The target is amino-acid N-acetyltransferase from Halobacteria.

Target sequence: MGSVTLHLAEGDLDYAERLLSRSDLPVEDITASPVEMYYATAAAERIGIGGLEEYGDVGLLRSVVVEPSKRGQGYGSMLCESLETIARDRGVETLYLLTTTASDFFASEGYTTVERSIAPDAVQNTTEFGELCPSTAVCMRKTL

Starting antibody Fv, with heavy chain (HC) and light chain (LC) each numbered sequentially: VH: EVQLVESGGGLIQPGGSLRLSCAASGLIFSLVRISWVRQAPGKGLEWVSVIDVGGKTKYADSVKGRFTISRDNSKNTLYLQMNSLRAEDTAVYYCARLSIDTSSWGQGTLVTVSS VL: DIQMTQSPSSLSASVGDRVTITCQASQDIDHYLNWYQQKPGKAPKLLIYDASFLQTGVPSRFSGSGSGTDFTFTISSLQPEDIATYYCQQDFGFPWTFGQGTRLEIK

All structures and outcomes described here were predicted by computation, and none was measured.

## Candidate 1: LC Y32W

Following LC Y32W, the binder was predicted to bind about as tightly as the starting design, which remained the incumbent. In CDR-L1, Tyr32 had packed against target Arg18 and Arg22. The larger tryptophan also reached Tyr15 and Leu19 on the same target helix, and HC Ser99 gained a hydrogen bond to target Asp24, but the added contacts brought no clear benefit.

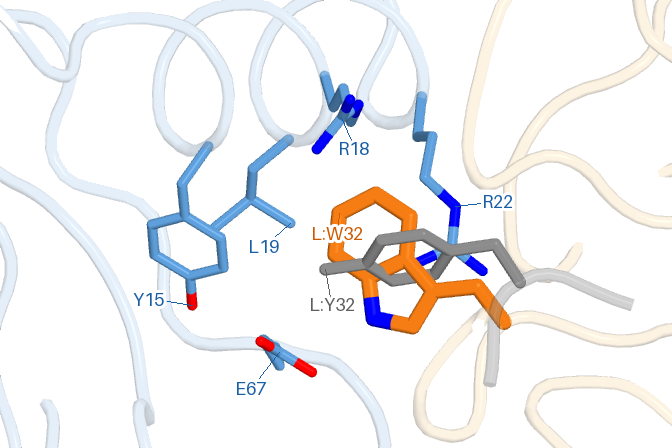
LC Y32W (old side chain gray, new orange) with target Tyr15, Arg18, Leu19 and Arg22 (blue). Each close-up shows one of several predicted models, with close polar atoms joined by dashes; some don't hold up in repeat predictions, and the text doesn't count them.

## Candidate 2: HC S30R, LC F53R

Judged against the incumbent, the HC S30R and LC F53R variant had a looser predicted hold. HC Ser30 had grazed target Pro134, while LC Phe53 had rested on target Ser69. The variant could not be placed reliably on the target, so neither arginine could be singled out.

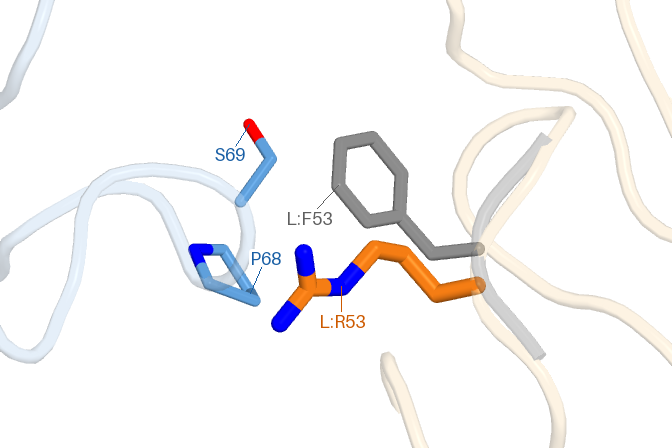
LC F53R with target Pro68 and Ser69.

## Candidate 3: LC Y32F, LC Y49F

Taken together, LC Y32F and Y49F were predicted to disfavor binding. LC Tyr32 had lain against target Arg18 and Arg22, and framework Tyr49 had only brushed target Pro68. Each edit removed just a hydroxyl, yet no dependable pose emerged. The old contacts did not explain why.

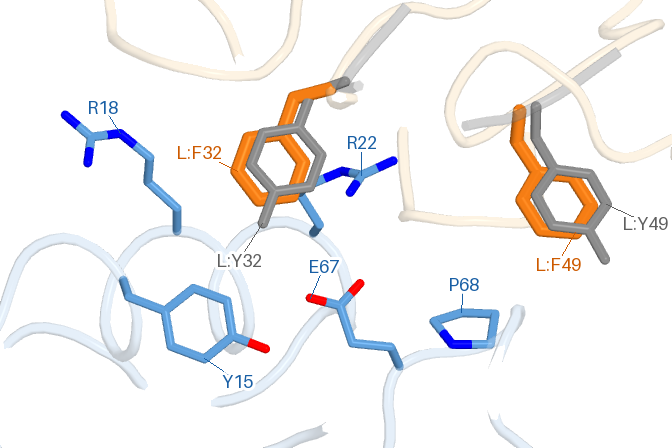
LC Y32F and Y49F with target Arg18, Arg22, Glu67 and Pro68.

## Candidate 4: HC I100M, LC Y32D

Once HC I100M and LC Y32D were in place, the binder was expected to bind more loosely. In CDR-H3, Ile100 had packed against target Arg22 and Pro68 and shared a backbone hydrogen bond with that arginine. The new pose was uncertain, but a flexible methionine and a short aspartate may both have packed poorly around target Arg22.

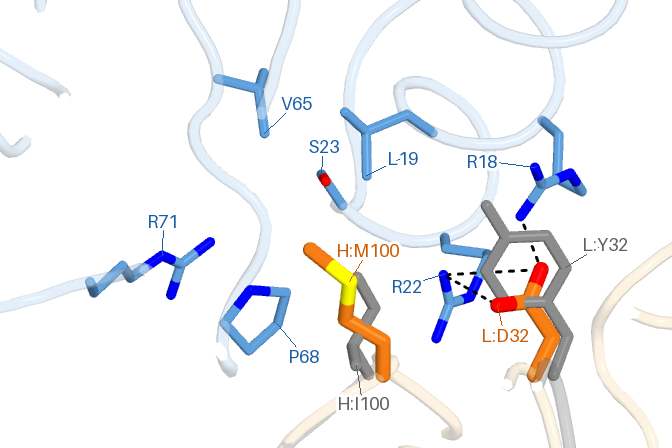
HC I100M and LC Y32D with target Arg18, Arg22 and Pro68.

## Candidate 5: HC S99D

Following HC S99D, predicted binding was about the same, and the incumbent stayed. In CDR-H3, Ser99 had hydrogen-bonded to the backbone of target Arg22. Aspartate instead put a negative charge near target Asp24, which lost its salt bridge with HC Arg97, and HC Arg33 lost its packing against target Ser21. Two other shifts may have compensated: LC Asp30 formed a salt bridge with target Arg46, and HC Asp52 no longer sat near the like-charged target Glu28.

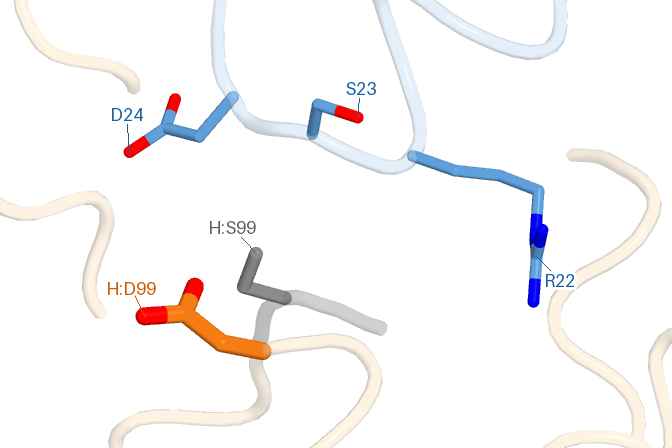
HC S99D with target Arg22, Ser23 and Asp24.

## Candidate 6: HC L31N, LC Y32N

Compared with the incumbent, the HC L31N and LC Y32N variant had a weaker modelled grip. Leu31 in CDR-H1 had leaned on target Thr100 and Pro134, and LC Tyr32 on target Arg18 and Arg22. Small, polar asparagines probably offered less packing surface, though no reliable pose showed this.

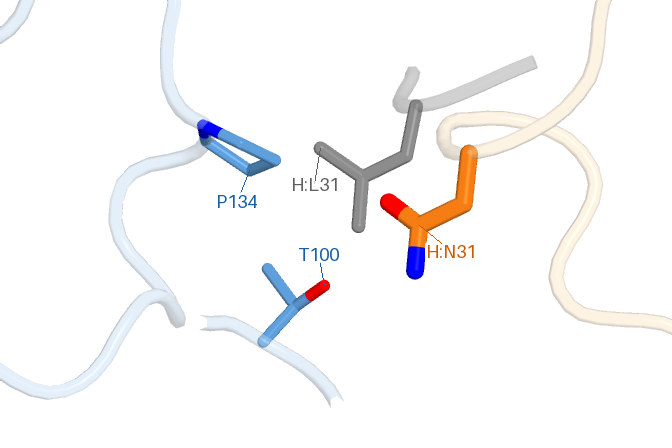
HC L31N with target Thr100 and Pro134.

## Candidate 7: HC R33E, HC I100D

As a pair, HC R33E and I100D were computed to disfavor binding. Arg33 in CDR-H1 had hydrogen-bonded to both the side chain and backbone of target Ser21, and glutamate lacks arginine's donor groups. HC Asp100 put charge where isoleucine had met target Pro68. Either could have hurt, and the new contacts were unresolved.

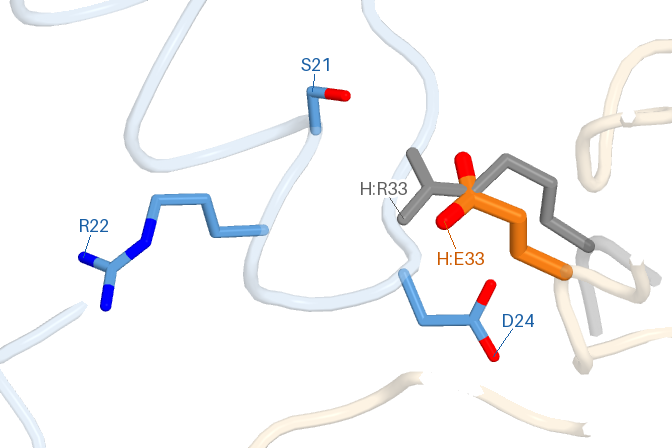
HC R33E, overlaid on the incumbent's pose, with target Ser21, Arg22 and Asp24.

## Candidate 8: LC D50R, LC F92L

With LC D50R and F92L introduced, the binder was predicted to bind more loosely. Asp50 in CDR-L2 had formed a salt bridge with target Arg22, and Phe92 in CDR-L3 had packed against target Arg18. No trustworthy pose resulted, perhaps because the reversed charge repelled the first arginine or leucine covered less of the second.

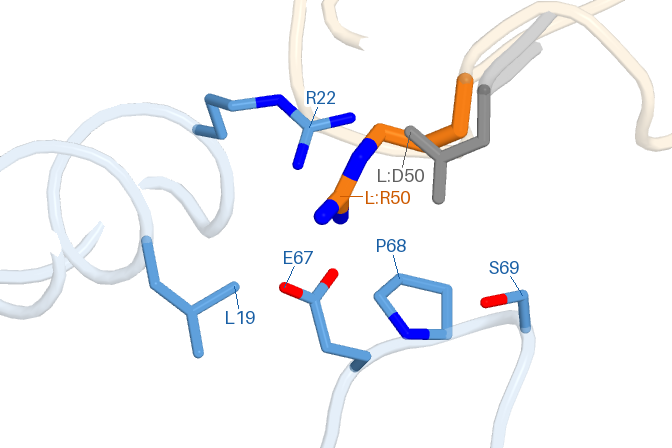
LC D50R, overlaid on the incumbent's pose, with target Arg22 and Glu67.

## Candidate 9: LC D91A

Following LC D91A, the binder was expected to bind less tightly. Asp91 in CDR-L3 had both packed against target Arg22 and paired with its charge. With alanine, the complex could not be modelled reliably. This lone edit suggested that the arginine needed an acidic partner here even with LC Asp50 present.

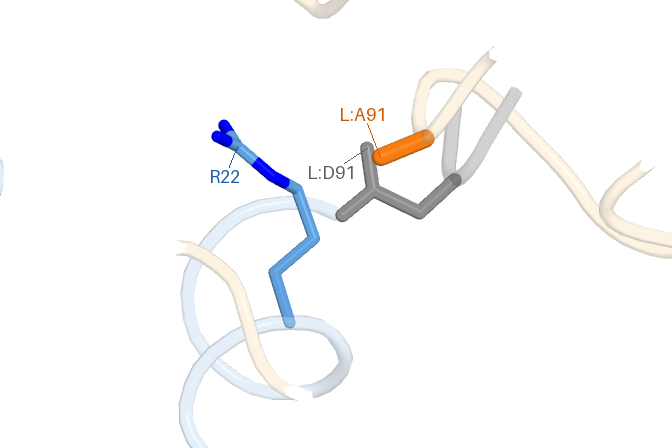
LC D91A with target Arg22.

## Candidate 10: HC I100D, LC Y32E

Judged against the incumbent, the HC I100D and LC Y32E variant's predicted hold was looser. Both original side chains had packed against target Arg22, and their replacements gave no settled pose. Acids might seem suited to an arginine, but these positions probably served it through nonpolar surface.

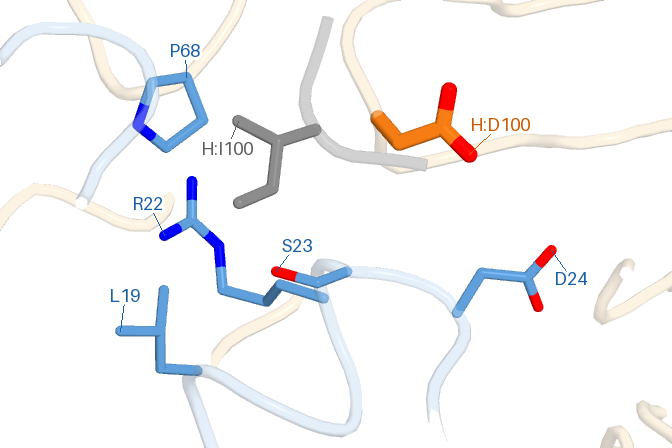
HC I100D, overlaid on the incumbent's pose, with target Arg22, Asp24 and Pro68.

## Candidate 11: HC S30R, LC Y32T

Taken together, HC S30R and LC Y32T were predicted to weaken binding. One edit enlarged a residue that skimmed target Pro134, and the other removed the ring lying on target Arg18 and Arg22. The new pose was uncertain. Threonine was plausibly too short, but HC S30R had also featured in candidate 2 and could have contributed.

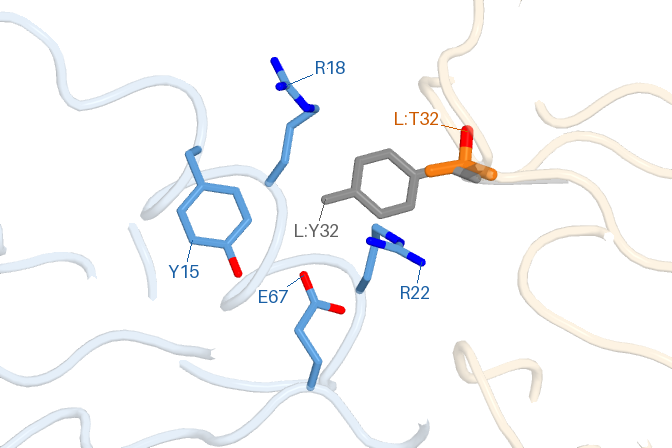
LC Y32T with target Tyr15, Arg18, Arg22 and Glu67.

## Candidate 12: HC I100A, LC D30E

Once HC I100A and LC D30E were in place, the binder was predicted to bind far more tightly, and it became the incumbent. Asp30 in CDR-L1 had made no lasting contact, whereas glutamate, one methylene longer, formed a salt bridge with target Arg46. HC Ala100 kept the backbone hydrogen bond to target Arg22 and the packing against it and target Pro68.

Elsewhere, HC Asp101 gained a salt bridge with target Arg71, LC His31 hydrogen-bonded to target Glu67, and HC Ser99 switched its hydrogen bond from target Arg22 to Asp24. The smaller alanine may have let the loops settle into these polar contacts, but neither edit was tested alone.

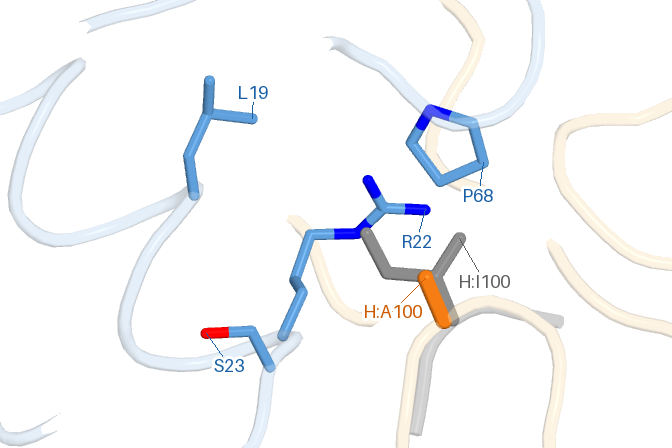
HC I100A with target Leu19, Arg22, Ser23 and Pro68.

## Candidate 13: HC F29I, LC F53L

Following HC F29I and LC F53L, the binder was expected to bind more tightly, and both edits were carried forward. LC Leu53 packed against target Pro68 as well as Ser69, phenylalanine's former partner. HC position 29 had no stable contact before or after, but HC Val53 gained packing against target Asp24 and Leu25, while HC Leu31 left target Thr100. A better leucine fit, a shift in the HC loops, or both could have been responsible.

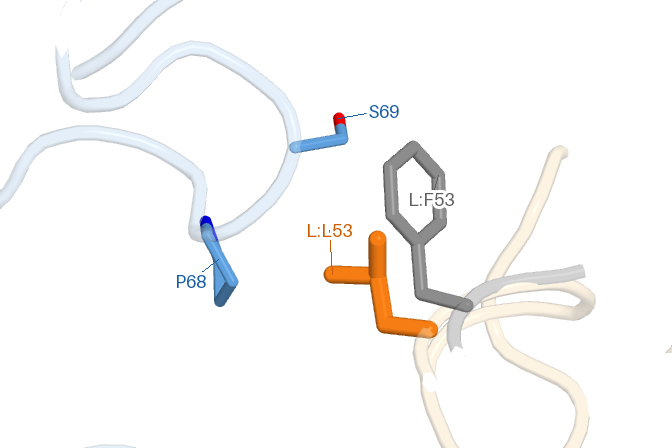
LC F53L with target Pro68 and Ser69.

## Candidate 14: LC W96L

Judged against the incumbent, the LC W96L variant had a firmer predicted hold and replaced it. Neither tryptophan nor leucine at this CDR-L3 position touched the target consistently, but LC Tyr32 gained packing against target Glu67. The effect was presumably indirect, with reduced bulk letting neighboring loops adjust.

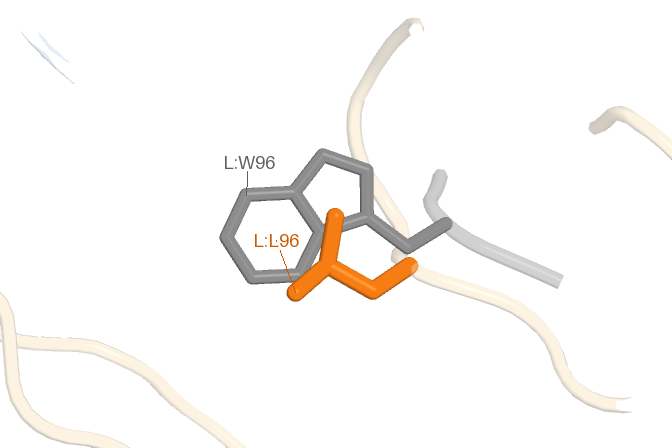
LC W96L, with no target residue close enough to be drawn.

## Candidate 15: LC H31R, LC D50S

In combination, LC H31R and D50S were computed to disfavor binding and were not kept. LC Arg31 lost histidine's hydrogen bond to target Glu67. LC Ser50 gave up the salt bridge with target Arg22 and merely grazed target Pro68 and Ser69. Contacts from HC Ser99, LC Tyr32 and LC Leu53 to target Asp24, Arg18 and Pro68, respectively, also disappeared. Removing a like charge near target Glu67 apparently could not repay these losses.

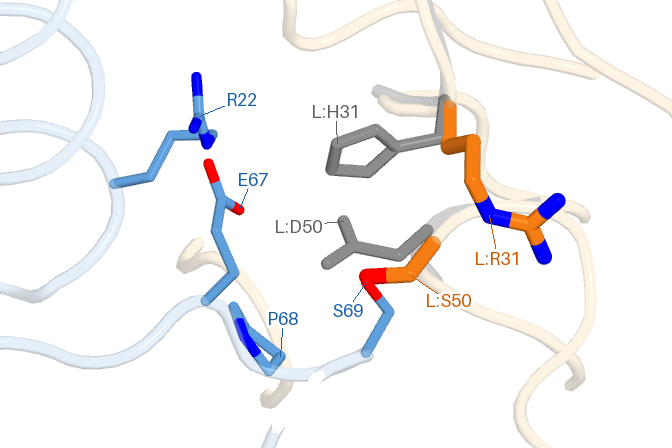
LC D50S and H31R with target Arg22, Glu67, Pro68 and Ser69.

## Candidate 16: HC G54Y, LC Y32R

With HC G54Y and LC Y32R introduced, the binder was predicted to bind far more loosely, and the incumbent stayed. Gly54 in CDR-H2 had made no persistent contact, while LC Tyr32 had packed against target Arg18, Arg22 and Glu67 and hydrogen-bonded to the last. No credible pose emerged. Repulsion between arginines or crowding by the new tyrosine might have explained it.

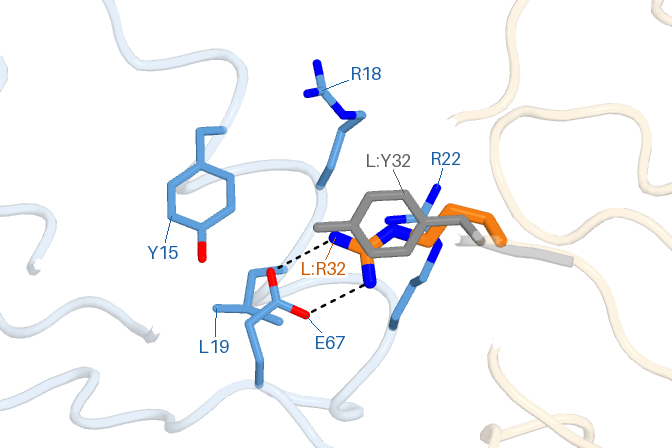
LC Y32R with target Tyr15, Arg18, Leu19, Arg22 and Glu67.

## What this target wants

The best design was candidate 14, carrying HC F29I and I100A with LC D30E, F53L and W96L. It was predicted to bind far more tightly than the start, through a confidently modelled interface.

Final sequence: VH: EVQLVESGGGLIQPGGSLRLSCAASGLIISLVRISWVRQAPGKGLEWVSVIDVGGKTKYADSVKGRFTISRDNSKNTLYLQMNSLRAEDTAVYYCARLSADTSSWGQGTLVTVSS VL: DIQMTQSPSSLSASVGDRVTITCQASQDIEHYLNWYQQKPGKAPKLLIYDASLLQTGVPSRFSGSGSGTDFTFTISSLQPEDIATYYCQQDFGFPLTFGQGTRLEIK

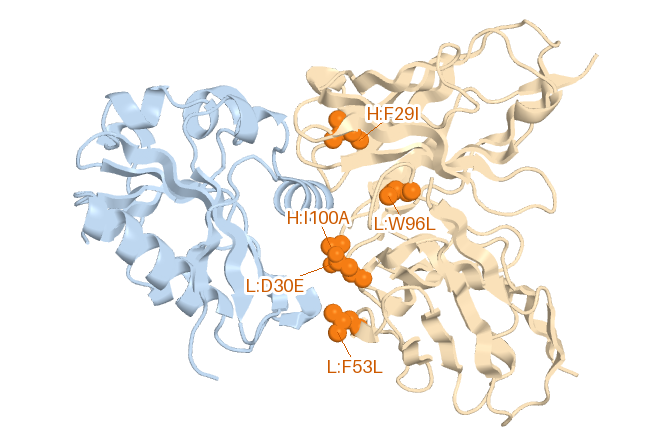
The final complex, with the target pale blue, the binder pale orange and side chains that differ from the start as orange spheres.

The predictions favored surrounding target Arg22 with acids at LC 50 and 91, a small nonpolar residue at HC 100, and tyrosine at LC 32, where tryptophan did about as well in the starting design. Nearby, they favored keeping LC Phe92 on target Arg18, HC Arg33 on target Ser21, and HC Arg97 and Ser99 on target Asp24.

Around that core, the preferred designs paired LC Glu30 with target Arg46, HC Asp101 with target Arg71, and LC His31 with target Glu67. They also had leucine at LC 53, against target Pro68 and Ser69, and at LC 96, the only improvement isolated as a single edit.

The predictions argued against removing either LC acid at target Arg22, placing non-aromatic residues at LC 32, or putting acids at HC 33 or 100. Apart from LC D91A, those warnings rested on paired edits and were therefore less certain.